The starting design is a 64-residue helical minibinder, and its target is a DUF4158 domain-containing protein from Micromonospora.

Target sequence: MTTIEQLERDVWPDPGPDDSFLVRRCTELRRKPLAEFTVEDLRIMFGQQIGVPALLPLAVQVLLCDPLAEGDYYPGDLLSNVLRLPDSAWSSRRAERKRLASVLAELVAGPPFSDPDLRPRDPARLLRDAIVRFLNR

Starting design: SLSPKKRIFILAVQIGVPIGIILDVLDEKYTEERSRREVMEMIISRLPEEDQEEAREEYEREVA

This is the structural model for those sequences.
């Protein structure tokens, strides 16, 4: 079973008792078969920008099917993390970026994102703004 | 059905905490042993000091 640890050829030390829950979870996920990754697993790893080269093709597949795929918290919480990736993360994945951009352009043109009255702290407004920034790069 | 983590997330959004702060705390500090009130206090204490008392008042109104 293919894992991030195998693909990167980099074995993180086992977490100690003083390491945070997030360090423990990311260490576990580096050892998890890629085929078993959930949306929440992806949300976590992209939030920390760990294993991105290995996970990005999988995350794009998920988002092309459902750009608002939800981990534990809200619709689009995975997408929100993927949109924060630096442009360099896409350098070997330009075709995938373009396909994702096309889906997101269509998404942002419709409700709820097209609503001009979205409040500044509305999750839909925040995601729309992140999509627009992504599309303009 | 709503998990305890998601209920905390929704409540923190309702009282106006920025999502980034909420998720930083939930991803780092949430455990099943901590009560909702304990986790909410951790979230609120991450706000600028001048915003914390109003956020606590909003929390008490939402849970009333």
């Amino acid at each position: 079973m293919t894992t991030i640890e195998q693909l990167e050829r980099d074995v993180w030390p086992d977490p100690g008792p003083d390491d945070s829950f997030l360090v423990r979870r990311c260490t576990e996920l580096r050892r998890k078969p890629l085929a078993e990754f959930t949306v929440e697993d992806l949300r976590i790893m992209f939030g920390q920008q760990i294993g991105v080269p290995a996970l990005l093709p999988l995350a794009v597949q998920v988002l092309l099917c459902d750009p608002l795929a939800e981990g534990d918290y809200y619709p689009g919480d995975l997408l929100s993390n993927v949109l924060r990736l630096p442009d360099s993360a896409w350098s070997s994945r330009r075709a995938e970026r373009k396909r994702l951009a096309s889906v997101l352009a269509e998404l942002v043109a419709g409700p709820p994102f097209s609503d001009p009255d979205l409040r500044p702290r509305d999750p839909a407004r925040l995601l729309r703004d992140a999509i627009v920034r992504f599309l303009n790069r | 059905s709503l998990s305890p983590k998601k209920r905390i997330f929704i409540l923190a959004v309702q009282i106006g905490v920025p999502i980034g702060i909420i998720l930083d705390v939930l991803d780092e500090k949430y455990t099943e042993e901590r009560s909702r009130r304990e986790v909410m206090e951790m979230i609120i204490s991450r706000l600028p000091e001048e915003d914390q008392e109003e956020a606590r008042e909003e929390y008490e109104r939402e849970v009333a």

All structures and binding outcomes here are computed; none comes from an experiment.

The binder docks through its first two helices. On helix 1, K5 and K6 form salt bridges with target D72 and E70, while F9 rests against target Y73 and Y74. In the following loop, the G16 backbone hydrogen-bonds to target R121. On helix 2, I19 meets target P123 and L126, and D27 pairs with target R43 despite the nearby negative charge of target E40. Binder K5, L23 and L26 also lean on target Y73.

Each mutant is built from and compared with the template, the best design so far. All substitutions are in the binder.

## Mutant 1

What do K5->R, G16->A and L26->K do?

Result: This mutant is predicted to bind worse, and it cannot be placed reliably. Arginine keeps the charge that pairs with target D72, but alanine may strain the loop beside target R121, and lysine puts a charge where leucine lay against target Y73.

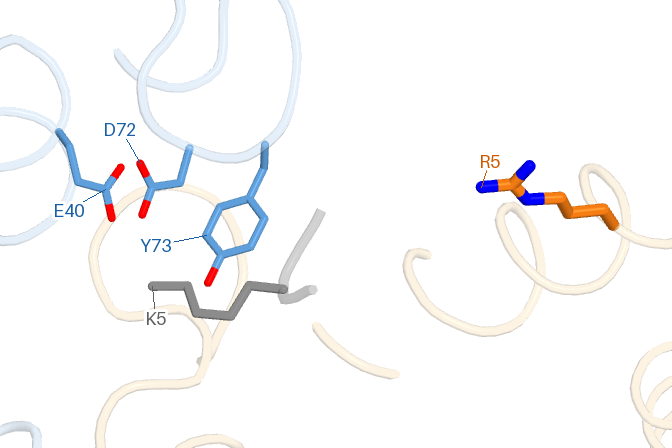
K5->R near target E40, D72 and Y73, overlaid on the template's pose, with the old side chain gray, the new one orange and target residues blue. Dashes in these pictures mark polar contacts in a single prediction; the text follows the consensus of the predictions, so the two can differ.

## Mutant 2

How do I19->L, D27->A and E28->G fare?

Result: They are expected to reduce affinity, and the binding mode becomes uncertain. Alanine cannot keep the salt bridge to target R43, glycine may loosen helix 2, and leucine reshapes the side chain facing target P123 and L126.

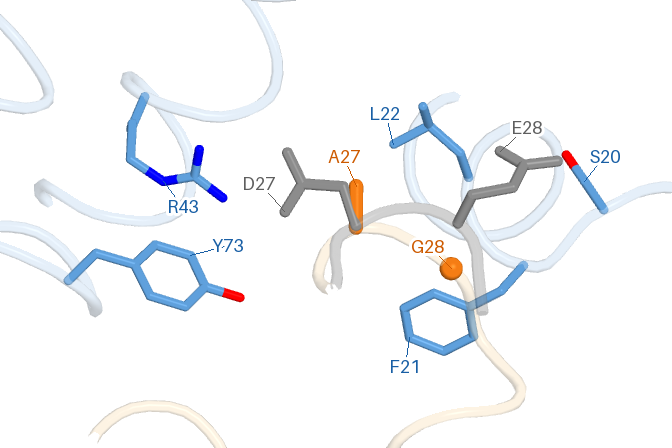
D27->A and E28->G, overlaid on the template's pose, near target S20, F21, L22, R43 and Y73.

## Mutant 3

What follows from I10->Q, I19->V, D24->N and S45->Q?

Result: The predicted effect is positive, making this the template. The smaller V19 still meets target L126, while binder F9 now reaches target P123 in its place. The other substitutions make no lasting target contact, and none of the four can be credited individually.

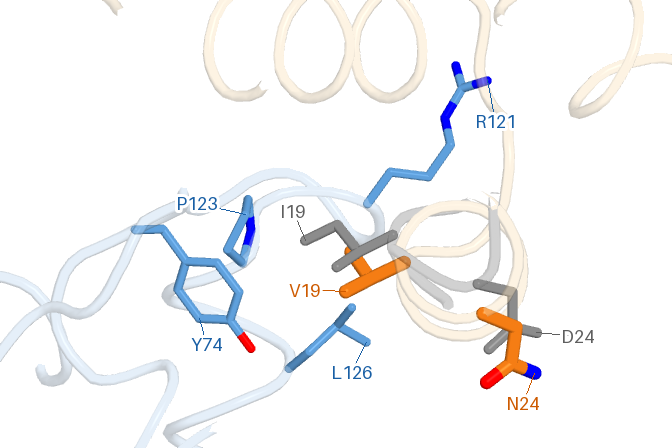
I19->V and D24->N with target Y74, R121, P123 and L126.

## Mutant 4

What about K6->M, F9->T and I15->V?

Result: Binding is predicted to be much worse, with no dependable pose. Methionine lacks the charge to pair with target E70, and threonine is probably too small to cover target Y73, Y74 and P123 as phenylalanine does.

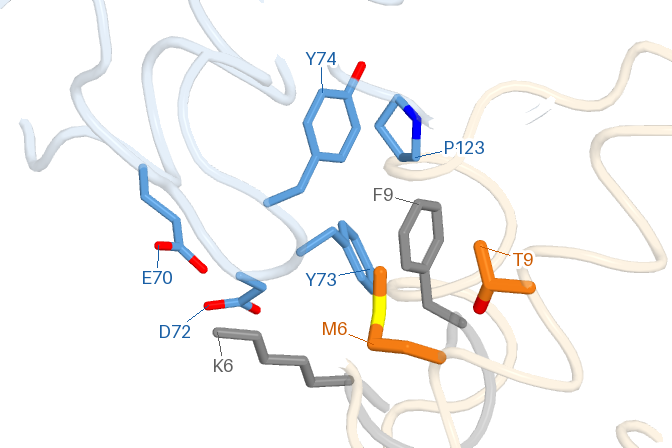
F9->T and K6->M, overlaid on the template's pose, near target E70, D72, Y73, Y74 and P123.

## Mutant 5

How does F9->T do alongside V13->T and D27->E?

Result: The trio is expected to hurt greatly, and its placement is unclear. Losing the ring at position 9 is again a suspect. However, the longer acid facing target R43 could contribute, as could a polar group where V13 grazed target R121 and P123.

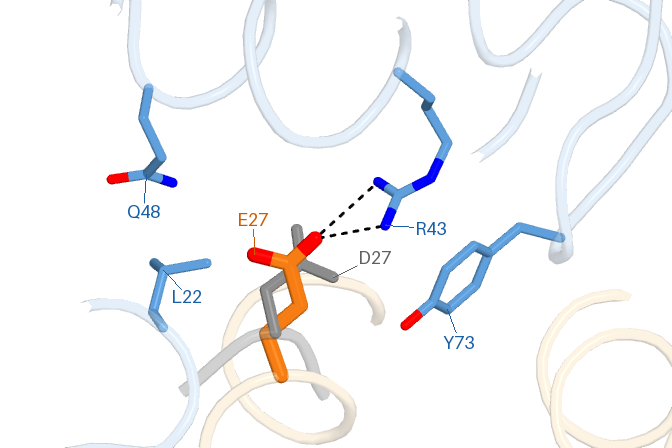
D27->E with target L22, R43, Q48 and Y73.

## Mutant 6

What happens with S3->R, L26->F and E28->M?

Result: A large drop in affinity is expected, and no trustworthy pose emerges. Binder S3 and E28 had little or no target contact, so one plausible cause is that phenylalanine fits against target Y73 less neatly than leucine.

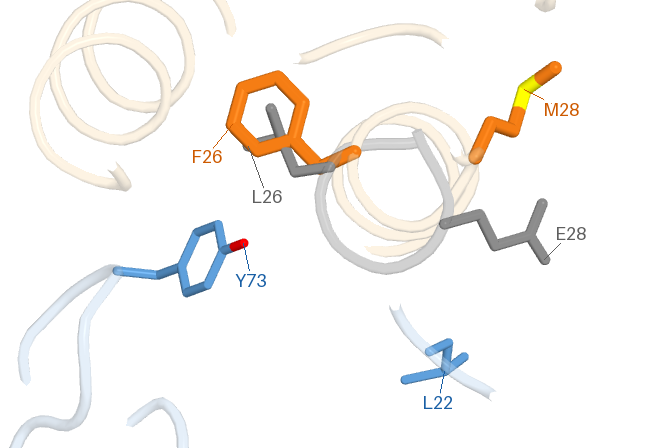
L26->F and E28->M with target L22 and Y73.

## Mutant 7

Where do K5->F, G16->Q and D27->L lead?

Result: The predicted effect is strongly negative, leaving the docking unresolved. Nonpolar side chains replace the partners of target D72 and R43, ruling out those salt bridges. The loop near target R121 also loses its flexible glycine.

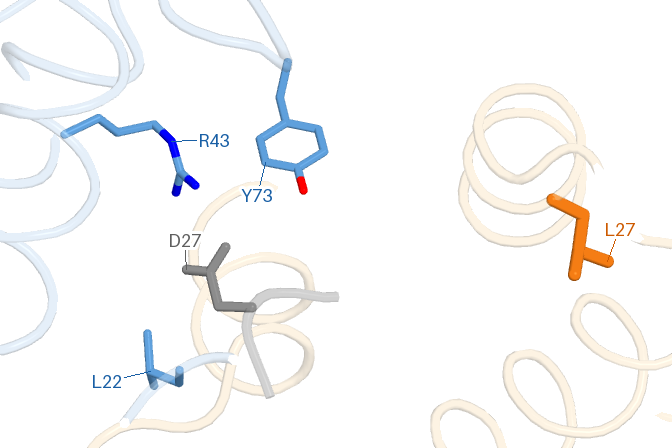
D27->L, overlaid on the template's pose, near target L22, R43 and Y73.

## Mutant 8

How do K6->R, F9->Y and G16->A compare?

Result: This mutant is predicted to bind far worse and has no reliable pose. Although the charge for target E70 and the ring for target Y73 and Y74 remain, an added hydroxyl, a bulkier cation or a stiffer loop may spoil the fit.

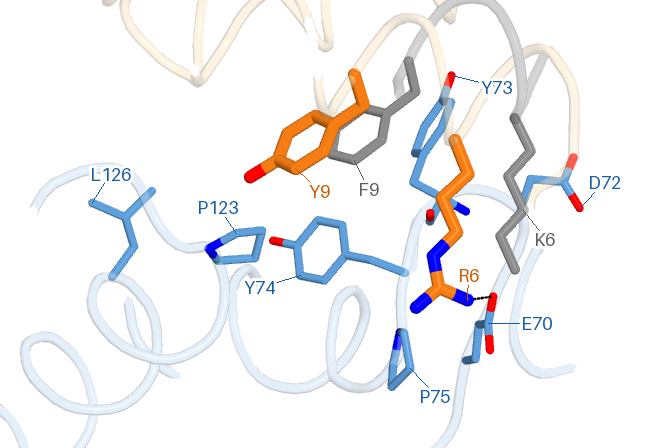
K6->R and F9->Y with target E70, D72, Y73, Y74, P75, P123 and L126.

## Mutant 9

What comes of L23->I, D51->E and Y59->F?

Result: These are expected to enhance affinity greatly and are carried forward. I23 lies against target Y73 as leucine did, and binder D27 gains a hydrogen bond to that tyrosine, although binder F9 loses target P123. On helix 4, E51 only brushes target R121 and F59 makes no lasting contact. Isoleucine may seat the tyrosine better, but it is not tested alone.

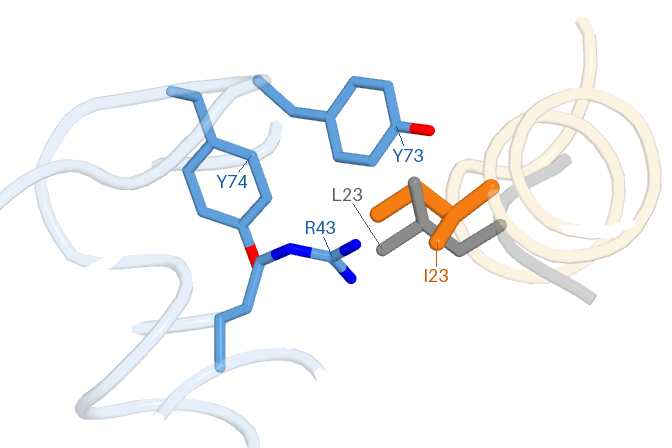
L23->I with target R43, Y73 and Y74.

## Mutant 10

What do L2->P, Q14->K and E54->R bring?

Result: They are expected to help, and this mutant becomes the template. None of these positions holds a target contact before or after, so contacts do not explain the gain.

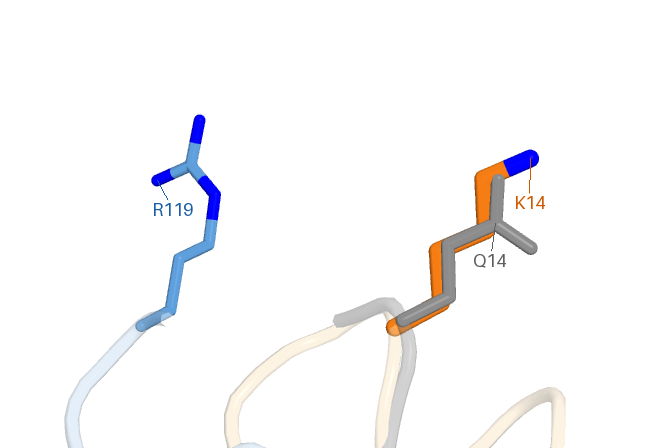
Q14->K with target R119.

## Mutant 11

How do K6->E, F9->Y, V19->M and L26->F fare?

Result: Much weaker binding is predicted, with no settled placement. Glutamate would likely repel target E70. The other substitutions enlarge side chains that fit against target Y73, Y74, P123 and L126, possibly crowding that surface.

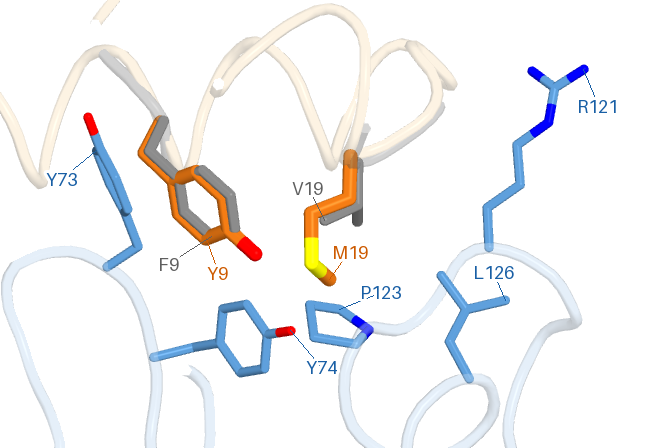
V19->M and F9->Y, overlaid on the template's pose, near target Y73, Y74, R121, P123 and L126.

## Mutant 12

What is the effect of G16->H, D27->E and E28->R?

Result: It is predicted to be strongly negative. H16 keeps the backbone bond to target R121 and adds a hydrogen bond to target R119, while R28 settles against target L22. E27 still pairs with target R43 but loses the hydrogen bond to target Y73. Binder K5 fits less closely against target D72, and binder V19 leaves target L126. The new contacts apparently cannot offset these losses.

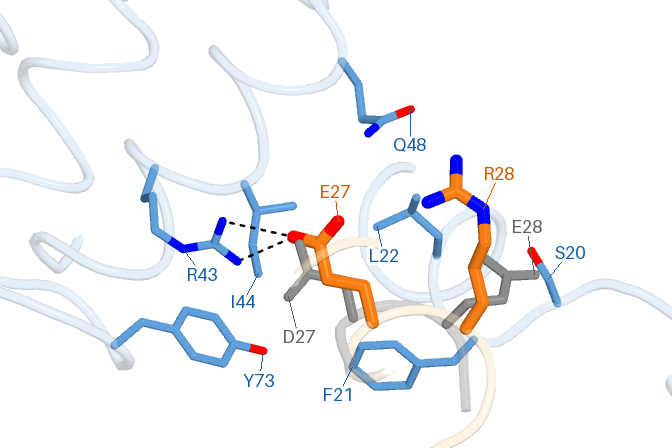
D27->E and E28->R with target S20, F21, L22, R43, I44, Q48 and Y73.

## Mutant 13

What happens with K5->L, K6->Y and I23->L?

Result: This combination is expected to hurt badly, and its pose is uncertain. Neither replacement for lysine can form a salt bridge with target D72 or E70, and position 23 reverts to its original leucine beside target Y73.

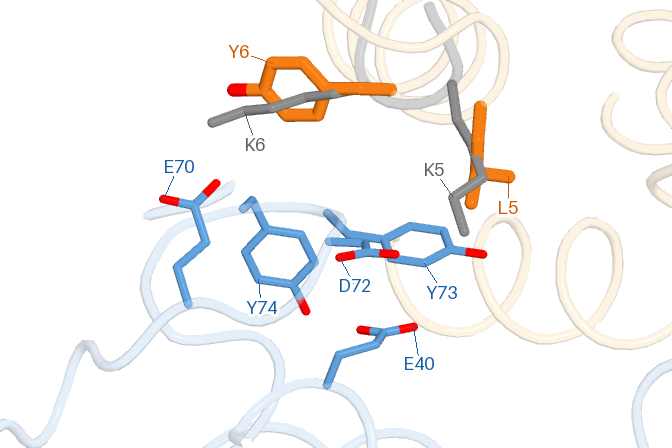
K6->Y and K5->L with target E40, E70, D72, Y73 and Y74.

## Mutant 14

What about Q10->L, Q45->S and R61->E?

Result: The mutant is predicted to bind much worse. Neither the old nor the new residues contact the target consistently, so the interface offers no explanation. An effect on the binder's own fold is possible.

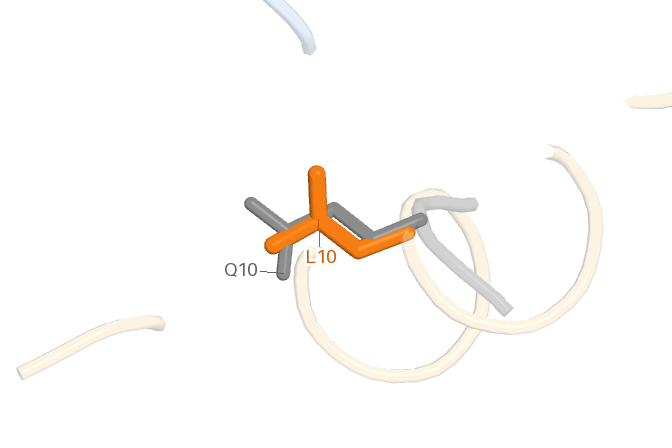
Q10->L, with no target residue close enough to draw.

## Mutant 15

Where do V19->S, I23->V and L26->Q lead?

Result: They are expected to reduce affinity. S19 meets target Y74 and P123 but no longer L126. V23 and Q26 still touch target Y73, and binder D27 is no longer close to target E40. Despite that relief, smaller or more polar side chains probably cover this hydrophobic surface less well.

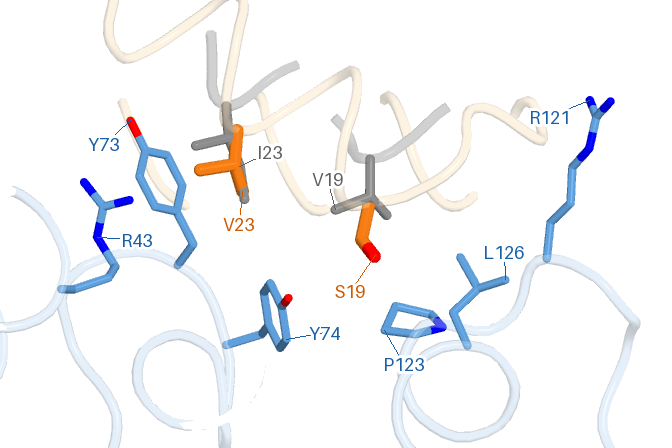
V19->S and I23->V with target R43, Y73, Y74, R121, P123 and L126.

## Mutant 16

What do K6->L, V13->L and L26->G do?

Result: Predicted binding is far worse, and the mutant cannot be placed with confidence. L6 cannot pair with target E70, L13 adds bulk near target R121 and P123, and G26 leaves no side chain for target Y73 while possibly weakening helix 2.

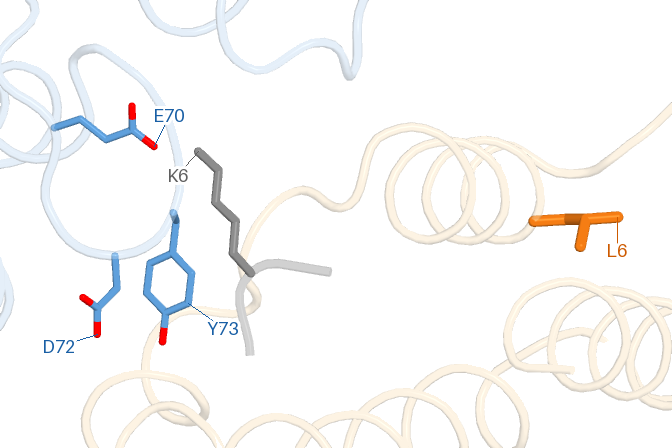
K6->L, overlaid on the template's pose, near target E70, D72 and Y73.

## The best design

Mutant 10, which also carries the substitutions of mutants 3 and 9, is best overall. It has a confidently modelled interface and is predicted to bind far better than the start.

Final design: SPSPKKRIFQLAVKIGVPVGIIINVLDEKYTEERSRREVMEMIIQRLPEEEQERAREEFEREVA

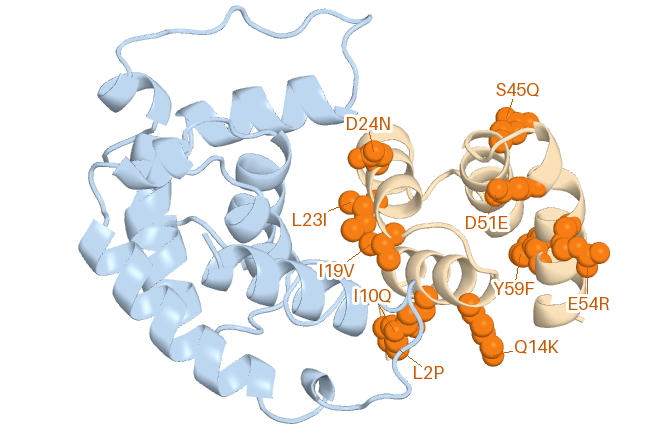
The final complex, with the target pale blue, the binder pale orange and side chains that differ from the start as orange spheres.

## What the target wants

Since substitutions come in groups, these preferences are inferences. The predictions favor surrounding target Y73 with binder K5, F9, I23 and L26, with D27 hydrogen-bonding to it and pairing with target R43. They favor lysines at binder positions 5 and 6 for target D72 and E70, and phenylalanine at 9 for target Y73, Y74 and P123. A compact hydrophobic valine at 19 suits target P123 and L126, while glycine at 16 and proline at 18 suit the loop beside target R121.

They disfavor removing or reversing those charges, lengthening D27, replacing G16, and making positions 9, 19 or 26 bulkier or more polar. Even conservative swaps appear in poorer mutants, and positions away from the interface can shift predicted binding in either direction.